# Refining a minibinder against ribosome maturation factor RimP

The starting design was a 72-residue minibinder that laid its last strand along an exposed strand of RimP, a ribosome maturation factor from a Bacteroidota bacterium. All structures and binding effects here are computational estimates that experiments would have to confirm.

Target sequence: MISKEIVRELVEERIEGTDIFIVSIDISSGNKILVTIDADSGVSIEKCMSVSRNVEHNLDREEQDFALEVTSFGLTSAFVLARQYNKYIGKKIEVSNHESKKIKGTLLKFNDNELSLELDLTKKEIKSGVEATIIISFDDIKESKAIISFKK

Starting binder: GLIVILEDIDGTEYEVDLSDDTPAKIIIEDGYLIIIDADGNVLQRVRMPRSSSRKPNPTEEDYNITIRYVRR

Co-folded model of the target and the binder:
């Protein structure tokens, strides 16, 4: 069985000093290696290739054969790391609470404890004085994910 | 060999099988996947379909990216 720790070390060597970070490493039966990465400025094909090369070329297939995939974090997948919010500052996200109620807004900022969203208020809400900016504790968040826009 | 797999938001996959040589750069530009060597020469240009139905000029941001090594 190929060591997850060795795979992690190989990925970490390549991503040191970059904006790339590991989301997950999964090794399944038959030595099927899946590395999922993300990056503060977004994942490019070049970033995936660079990580993939360092893993592929530094494992010895004659010792243990393997299958390798390096993939970007899914466009519509729920975030799994706090660092993933960086890419979405100034962009639309959807936040779900533990009761599966969803709030959409523009991510303004976040820290270890909370995030703030700017909401798109209705005319009624504006007239009634509803605050456009809300703060949500991470303790109250079940999941967050990107809202994909079809704009040019 | 090296395989580049791009999946759009609709779940449509585009797959490009590259040679064993490692290109210096791969980008998406003007609806093409472009493979470039260390000298800046275009090695390969692959037309990407416009099946991301509402985005006429997709960029790398519009895809989930997977790099797969095919076993020998």

Binder Ile65, Ile67 and Tyr69 made backbone hydrogen bonds with target Ser72, Val70 and Leu68, respectively. Beside this strand pairing, binder Leu2, Leu6, Pro23, Ile26 and Ile28 covered Ile45 and Met49 on a target helix, while binder Glu60 hydrogen bonded to the backbone of Ile45. Each trial altered the parent sequence, meaning the best design up to that point.

## Trial 1: L2Y

L2Y, in the binder's first strand, left predicted binding about the same. Tyrosine kept leucine's contact with target Met49, reached Arg53 and hydrogen bonded to Glu56. Binder Ile26 lost its contact with Met49, however, perhaps offsetting the gain. Leucine stayed.

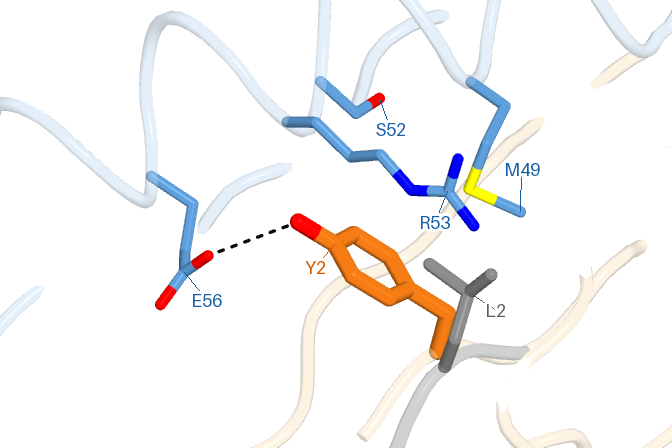
L2Y near target Met49, Arg53 and Glu56, with the old side chain gray, the new one orange and target residues blue. Throughout, dashed lines are the polar contacts of just the one model drawn; the description keeps to bonds found in a majority of the models.

## Trial 2: T66P

With T66P, the binder was predicted to bind far worse. Thr66, in the pairing strand, had touched target Glu69 and hydrogen bonded to Thr71, whereas the variant could not be placed reliably. Proline lacks an amide hydrogen and restricts the backbone, so it probably distorted the strand.

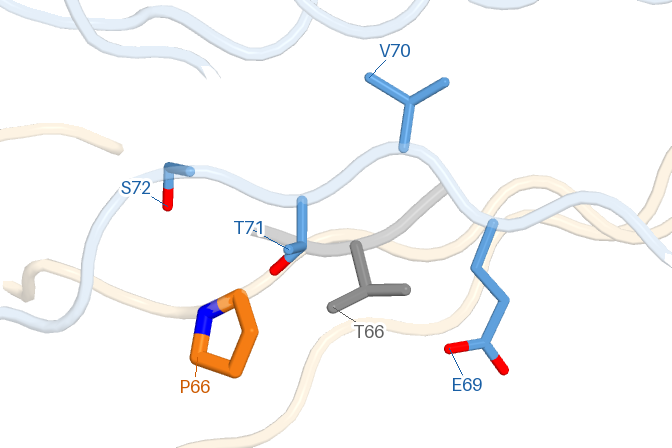
T66P overlaid on the earlier pose, beside target Glu69 through Ser72.

## Trial 3: V16A

V16A made no real difference to predicted binding. Neither side chain at this second-strand position consistently reached the target, and the parent sequence was kept.

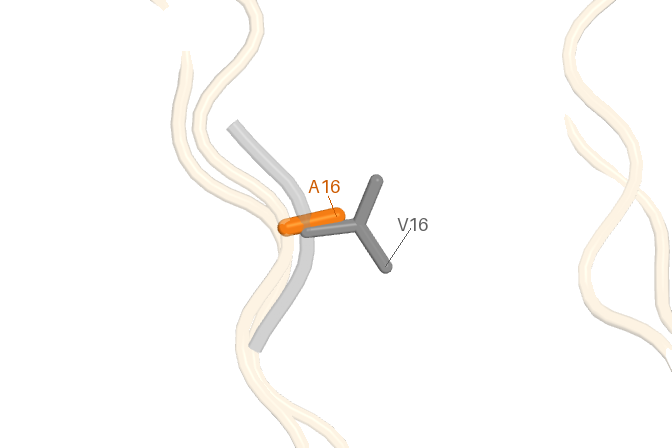
V16A, with no target residue near enough to draw.

## Trial 4: E60N

Predicted binding was weaker after the loop replacement E60N. Asparagine still touched target Ile45 but lost glutamate's contact with Ser44 and its hydrogen bond to the Ile45 backbone. The shorter side chain probably could not reach that partner.

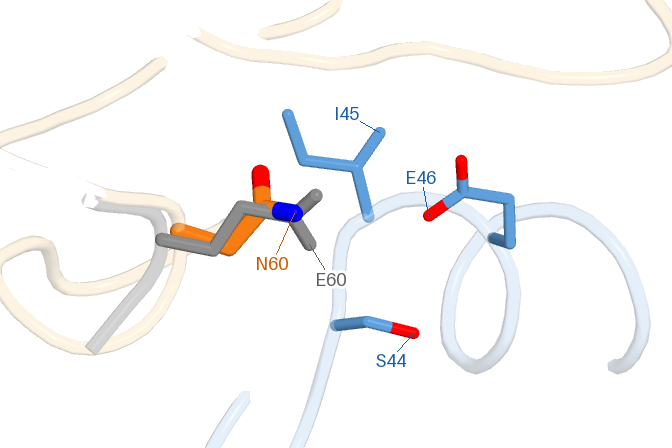
E60N beside target Ser44, Ile45 and Glu46.

## Trial 5: V4E

V4E was expected to give a much weaker binder. Valine, in the first strand, had only grazed target Ile45. Glutamate pressed against it, and binder Pro23 lost its backbone hydrogen bond to target Arg53. A longer, charged side chain may have fitted poorly against this nonpolar surface.

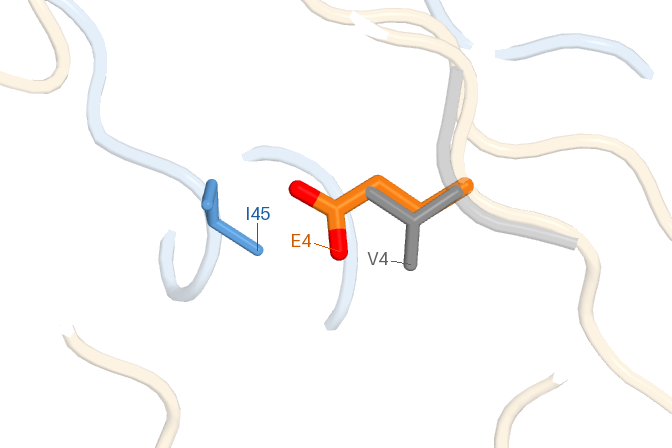
V4E next to target Ile45.

## Trial 6: Y69V

Predicted binding was essentially unchanged by Y69V. Tyrosine had rested on target Ser52 and Glu56 and paired with Leu68. In a shifted pose, valine lay against Cys48 and Met49 and paired with Val70. One arrangement apparently substituted for the other, and the parent sequence stood.

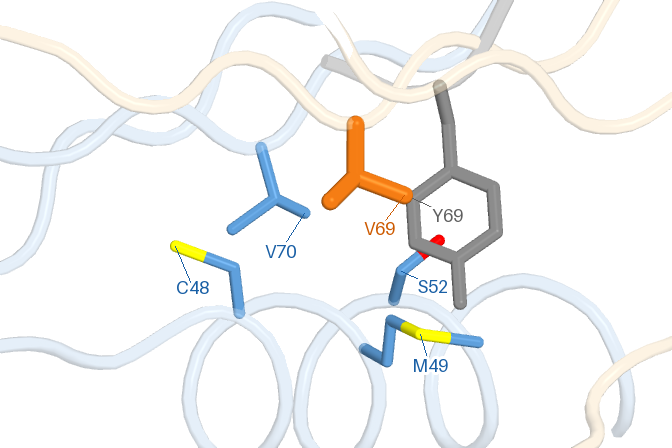
Y69V with the old binder overlaid on the new pose, near target Cys48, Met49, Ser52 and Val70.

## Trial 7: L33I, N64G, I65V and R71I

Together, L33I, N64G, I65V and R71I were predicted to bind far worse. The pose moved, and binder Val65 lost isoleucine's packing on target Ser44, Ile45 and Cys48, along with its backbone bonds to Thr71 and Ser72. Gly64 gave up asparagine's hydrogen bond to the target Leu75 backbone. Binder Ile33 made no lasting contact, while Ile71 now paired with target Leu68. Disrupted strand pairing was a plausible cause, though no replacement was tested alone.

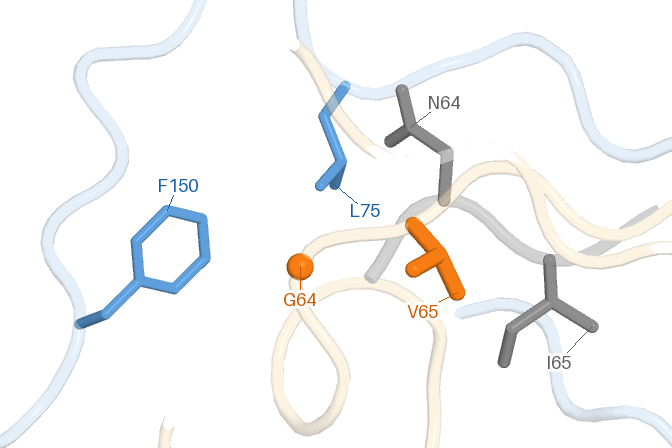
I65V and N64G with the old binder overlaid on the new pose, near target Leu75 and Phe150.

## Trial 8: A24P, E60H, T66H and Y69F

The combination of A24P, E60H, T66H and Y69F had much weaker predicted binding. Binder His60 lacked the hydrogen bond to the target Ile45 backbone, His66 bonded to target Glu69 instead of Thr71, and Phe69 no longer touched target Ser52. Pro24 put a backbone restriction into the binder's third strand while scarcely meeting the target. Any of these could have contributed.

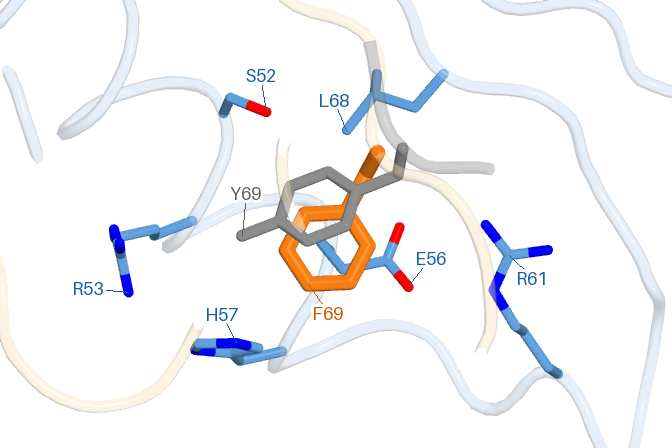
Y69F near target Ser52, Glu56 and Leu68.

## Trial 9: L33F and Y63Q

L33F with Y63Q was expected to make a far weaker binder. Both positions, in the fourth strand and the loop before the pairing strand, made at most glancing contact before and after. Yet the pose shifted, and binder Pro23 and Ile26 came away from target Met49. The cause may have been altered packing within the binder.

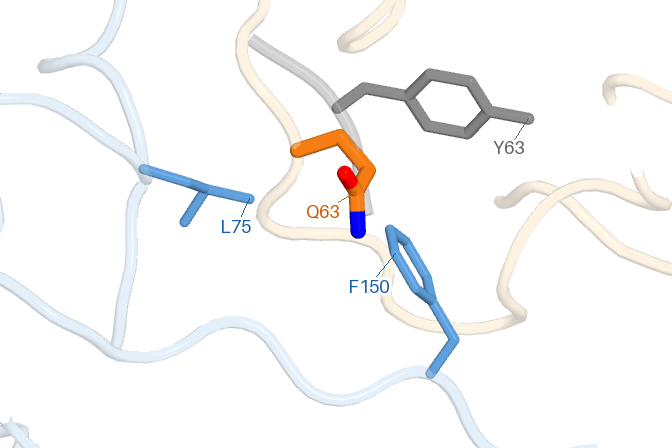
Y63Q near target Leu75 and Phe150.

## Trial 10: V4Y

The V4Y variant was predicted to bind much worse. Tyrosine packed against target Ile45, which valine had only brushed, but binder Ile28 lost its contact there. Since glutamate had also fared badly, position 4 seemed to have little room for a larger side chain.

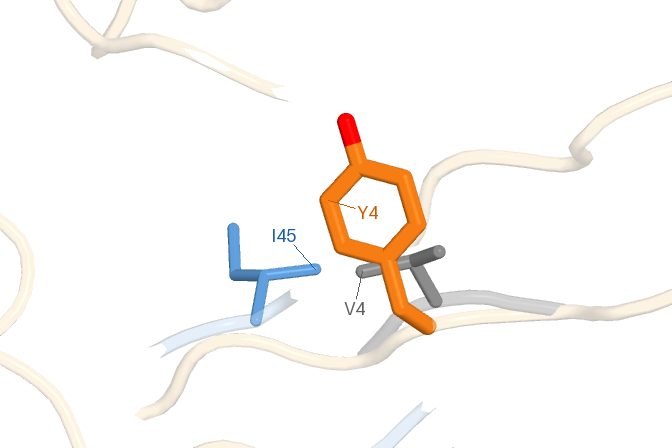
V4Y next to target Ile45.

## Trial 11: I9V, K25H, R54W and I65M

Predicted binding was far weaker with I9V, K25H, R54W and I65M. The shorter binder Val9 kept target Ile148 but lost Thr76. Met65 preserved the strand pairing but traded target Cys48 for Val43, while binder His25 and Trp54 hardly met the target. Poorer nonpolar fit was a possible explanation, but the effects could not be separated.

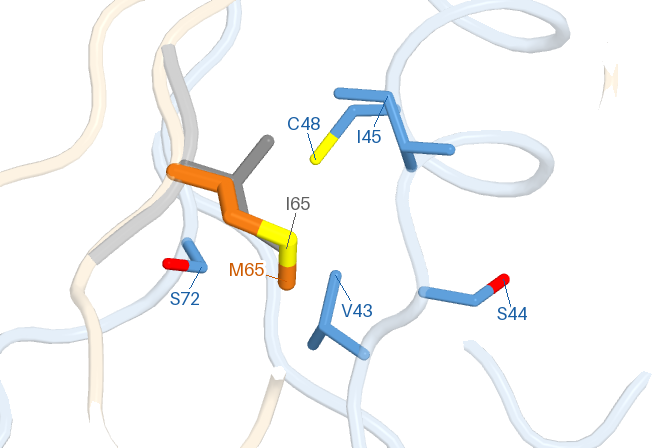
I65M among target Val43, Ser44, Ile45, Cys48 and Ser72.

## Trial 12: E60F and N64F

E60F and N64F together were expected to yield a much weaker binder. Binder Phe60 still lay on target Ser44 and Ile45, and Phe64 on Gly74, but the hydrogen bonds to the Ile45 and Leu75 backbones were gone. Nonpolar rings probably could not stand in for polar groups facing exposed backbone.

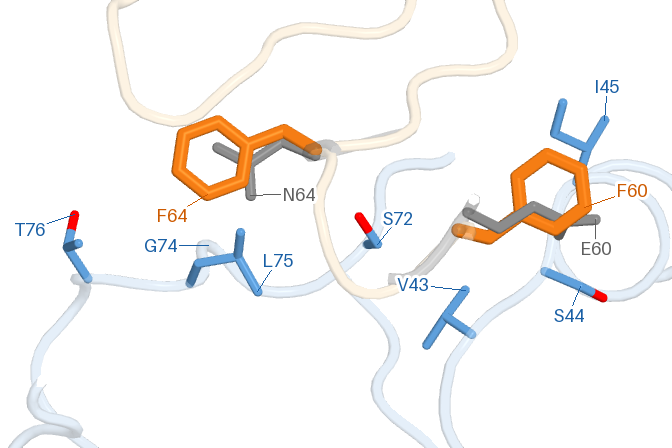
N64F and E60F near target Ser44, Ile45, Gly74 and Leu75.

## Trial 13: Y63F and N64Q

With Y63F and N64Q, the design was predicted to bind better, and it became the parent sequence. Binder Phe63, like tyrosine, only skimmed target Ser72 and Leu75. Gln64 exchanged the bond to target Leu75 for hydrogen bonds to Thr71 and the Ser72 backbone, and packed on Phe73 as well as Gly74. Its longer reach may have helped, although it was not tested separately.

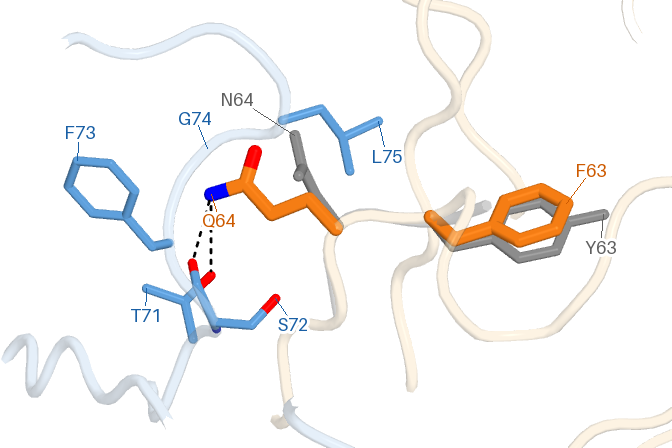
N64Q and Y63F beside target Thr71 through Leu75.

## Trial 14: A24S

A24S gave stronger predicted binding and was carried forward. Both alanine and serine lay at the fringe of target Ile45 and Glu46, so the contacts offered no clear explanation.

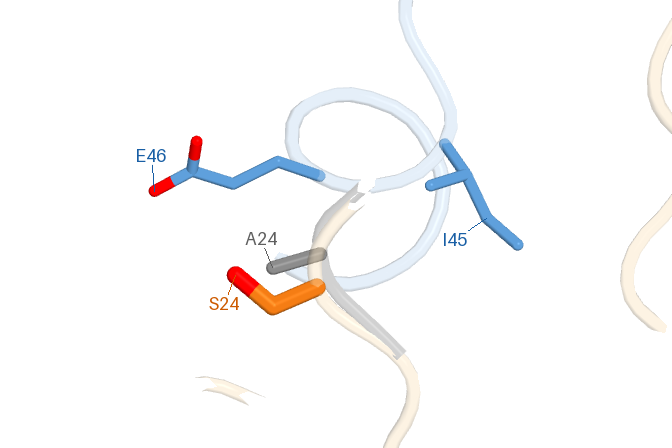
A24S near target Ile45 and Glu46.

## Trial 15: E60Q

E60Q left predicted binding about level, and glutamate was retained. Glutamine preserved both the contact with target Ser44 and the hydrogen bond to the Ile45 backbone. Set beside the asparagine result, this suggested that reach and hydrogen bonding mattered more than charge.

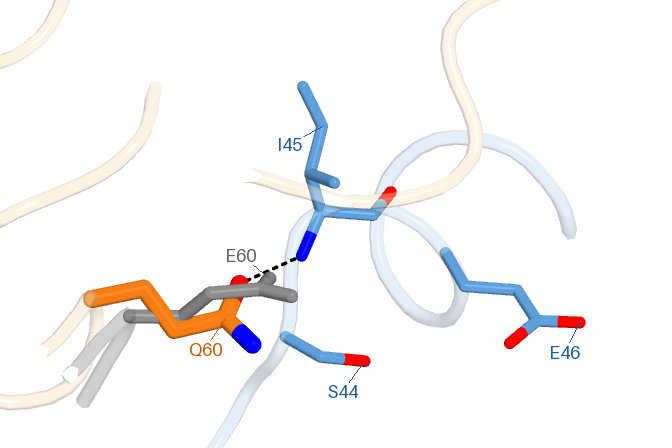
E60Q beside target Ser44, Ile45 and Glu46.

## Trial 16: S24R

The S24R variant was expected to be a weaker binder. Arginine grazed target Met49 and Arg53 instead of Ile45 and Glu46, and neighboring binder Pro23 lost its packing on Ile45 and Met49. The long, positive side chain may have unsettled this patch.

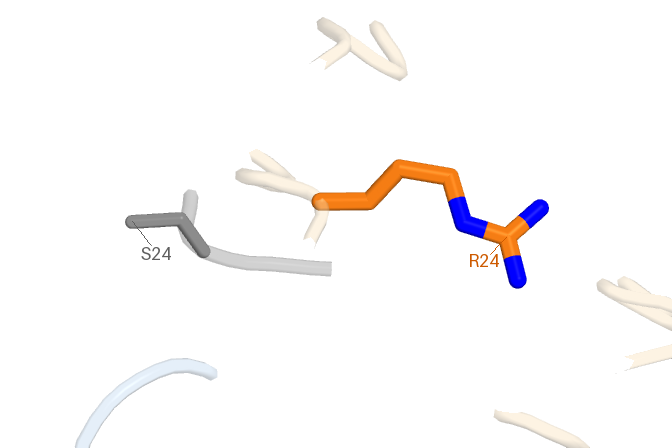
S24R with the old binder overlaid on the new pose and no target residue near enough to draw.

## Trial 17: K55V, P56E, T66I and Y69M

Predicted binding was stronger with K55V, P56E, T66I and Y69M, and all four entered the parent sequence. Binder Val55 packed on target Phe150, which lysine had only brushed. Binder Glu56, with the amide hydrogen that proline lacked, paired with the Phe150 backbone and touched Lys151, while binder Asp62 gained a salt bridge to target Lys152.

In the binder's pairing strand, Ile66 kept its contact with target Glu69 but lost the bond to Thr71, and Met69 preserved tyrosine's contacts. The closer hold on the target's C-terminal tail was a likely source of the gain, though no replacement could be credited individually.

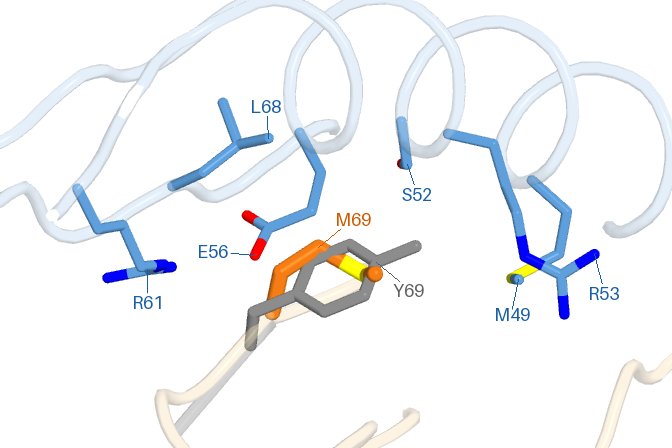
Y69M near target Ser52, Glu56 and Leu68.

## Trial 18: R71P

R71P had little effect on predicted binding and was not adopted. Proline kept the contact with target Arg61 but lost arginine's salt bridges to Glu62 and Asp65. Those peripheral pairs were probably too exposed to water to contribute much.

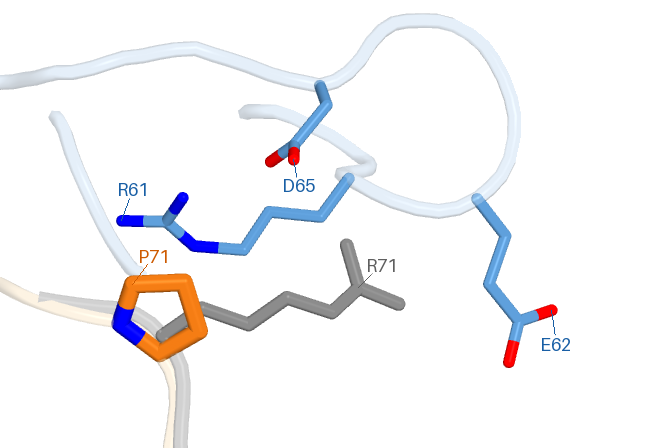
R71P near target Arg61, Glu62 and Asp65.

## What RimP wants from a binder

The best design came from trial 17 and carried A24S, K55V, P56E, Y63F, N64Q, T66I and Y69M. It was predicted to bind far better than the starting design, with a confidently modelled interface.

Final binder: GLIVILEDIDGTEYEVDLSDDTPSKIIIEDGYLIIIDADGNVLQRVRMPRSSSRVENPTEEDFQIIIRMVRR

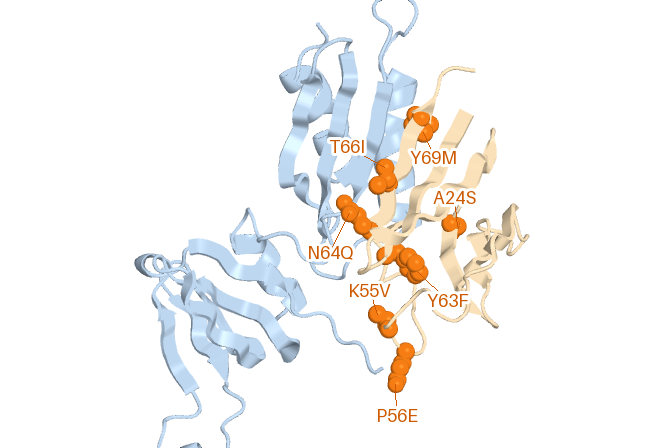
The final complex, with the target pale blue, the binder pale orange and side chains that differ from the start as orange spheres.

The predictions favored an intact binder strand paired with target Leu68 through Ser72, with Ile65 and Ile67 against the helix bearing Ile45, Cys48 and Met49. Binder Leu2, Val4, Pro23 and Ile26 completed that nonpolar cover, and Ile9 reached target Leu75, Thr76 and Ile148.

Where target backbone was exposed, they favored long polar side chains: glutamate or glutamine at binder position 60 and, with Phe63 alongside, glutamine at 64. The best design also met target Phe150 with a nonpolar Val55 and a free backbone amide at 56, and target Lys152 with an acidic Asp62. Binder positions 69 and 71 were comparatively tolerant, and serine was preferred at 24.

The predictions argued against proline at binder position 66, larger side chains at 4, arginine at 24 and a shortened side chain at 60. Less certainly, because they came only in combinations, they also disfavored aromatic rings at 60 and 64 and any replacement of Ile65.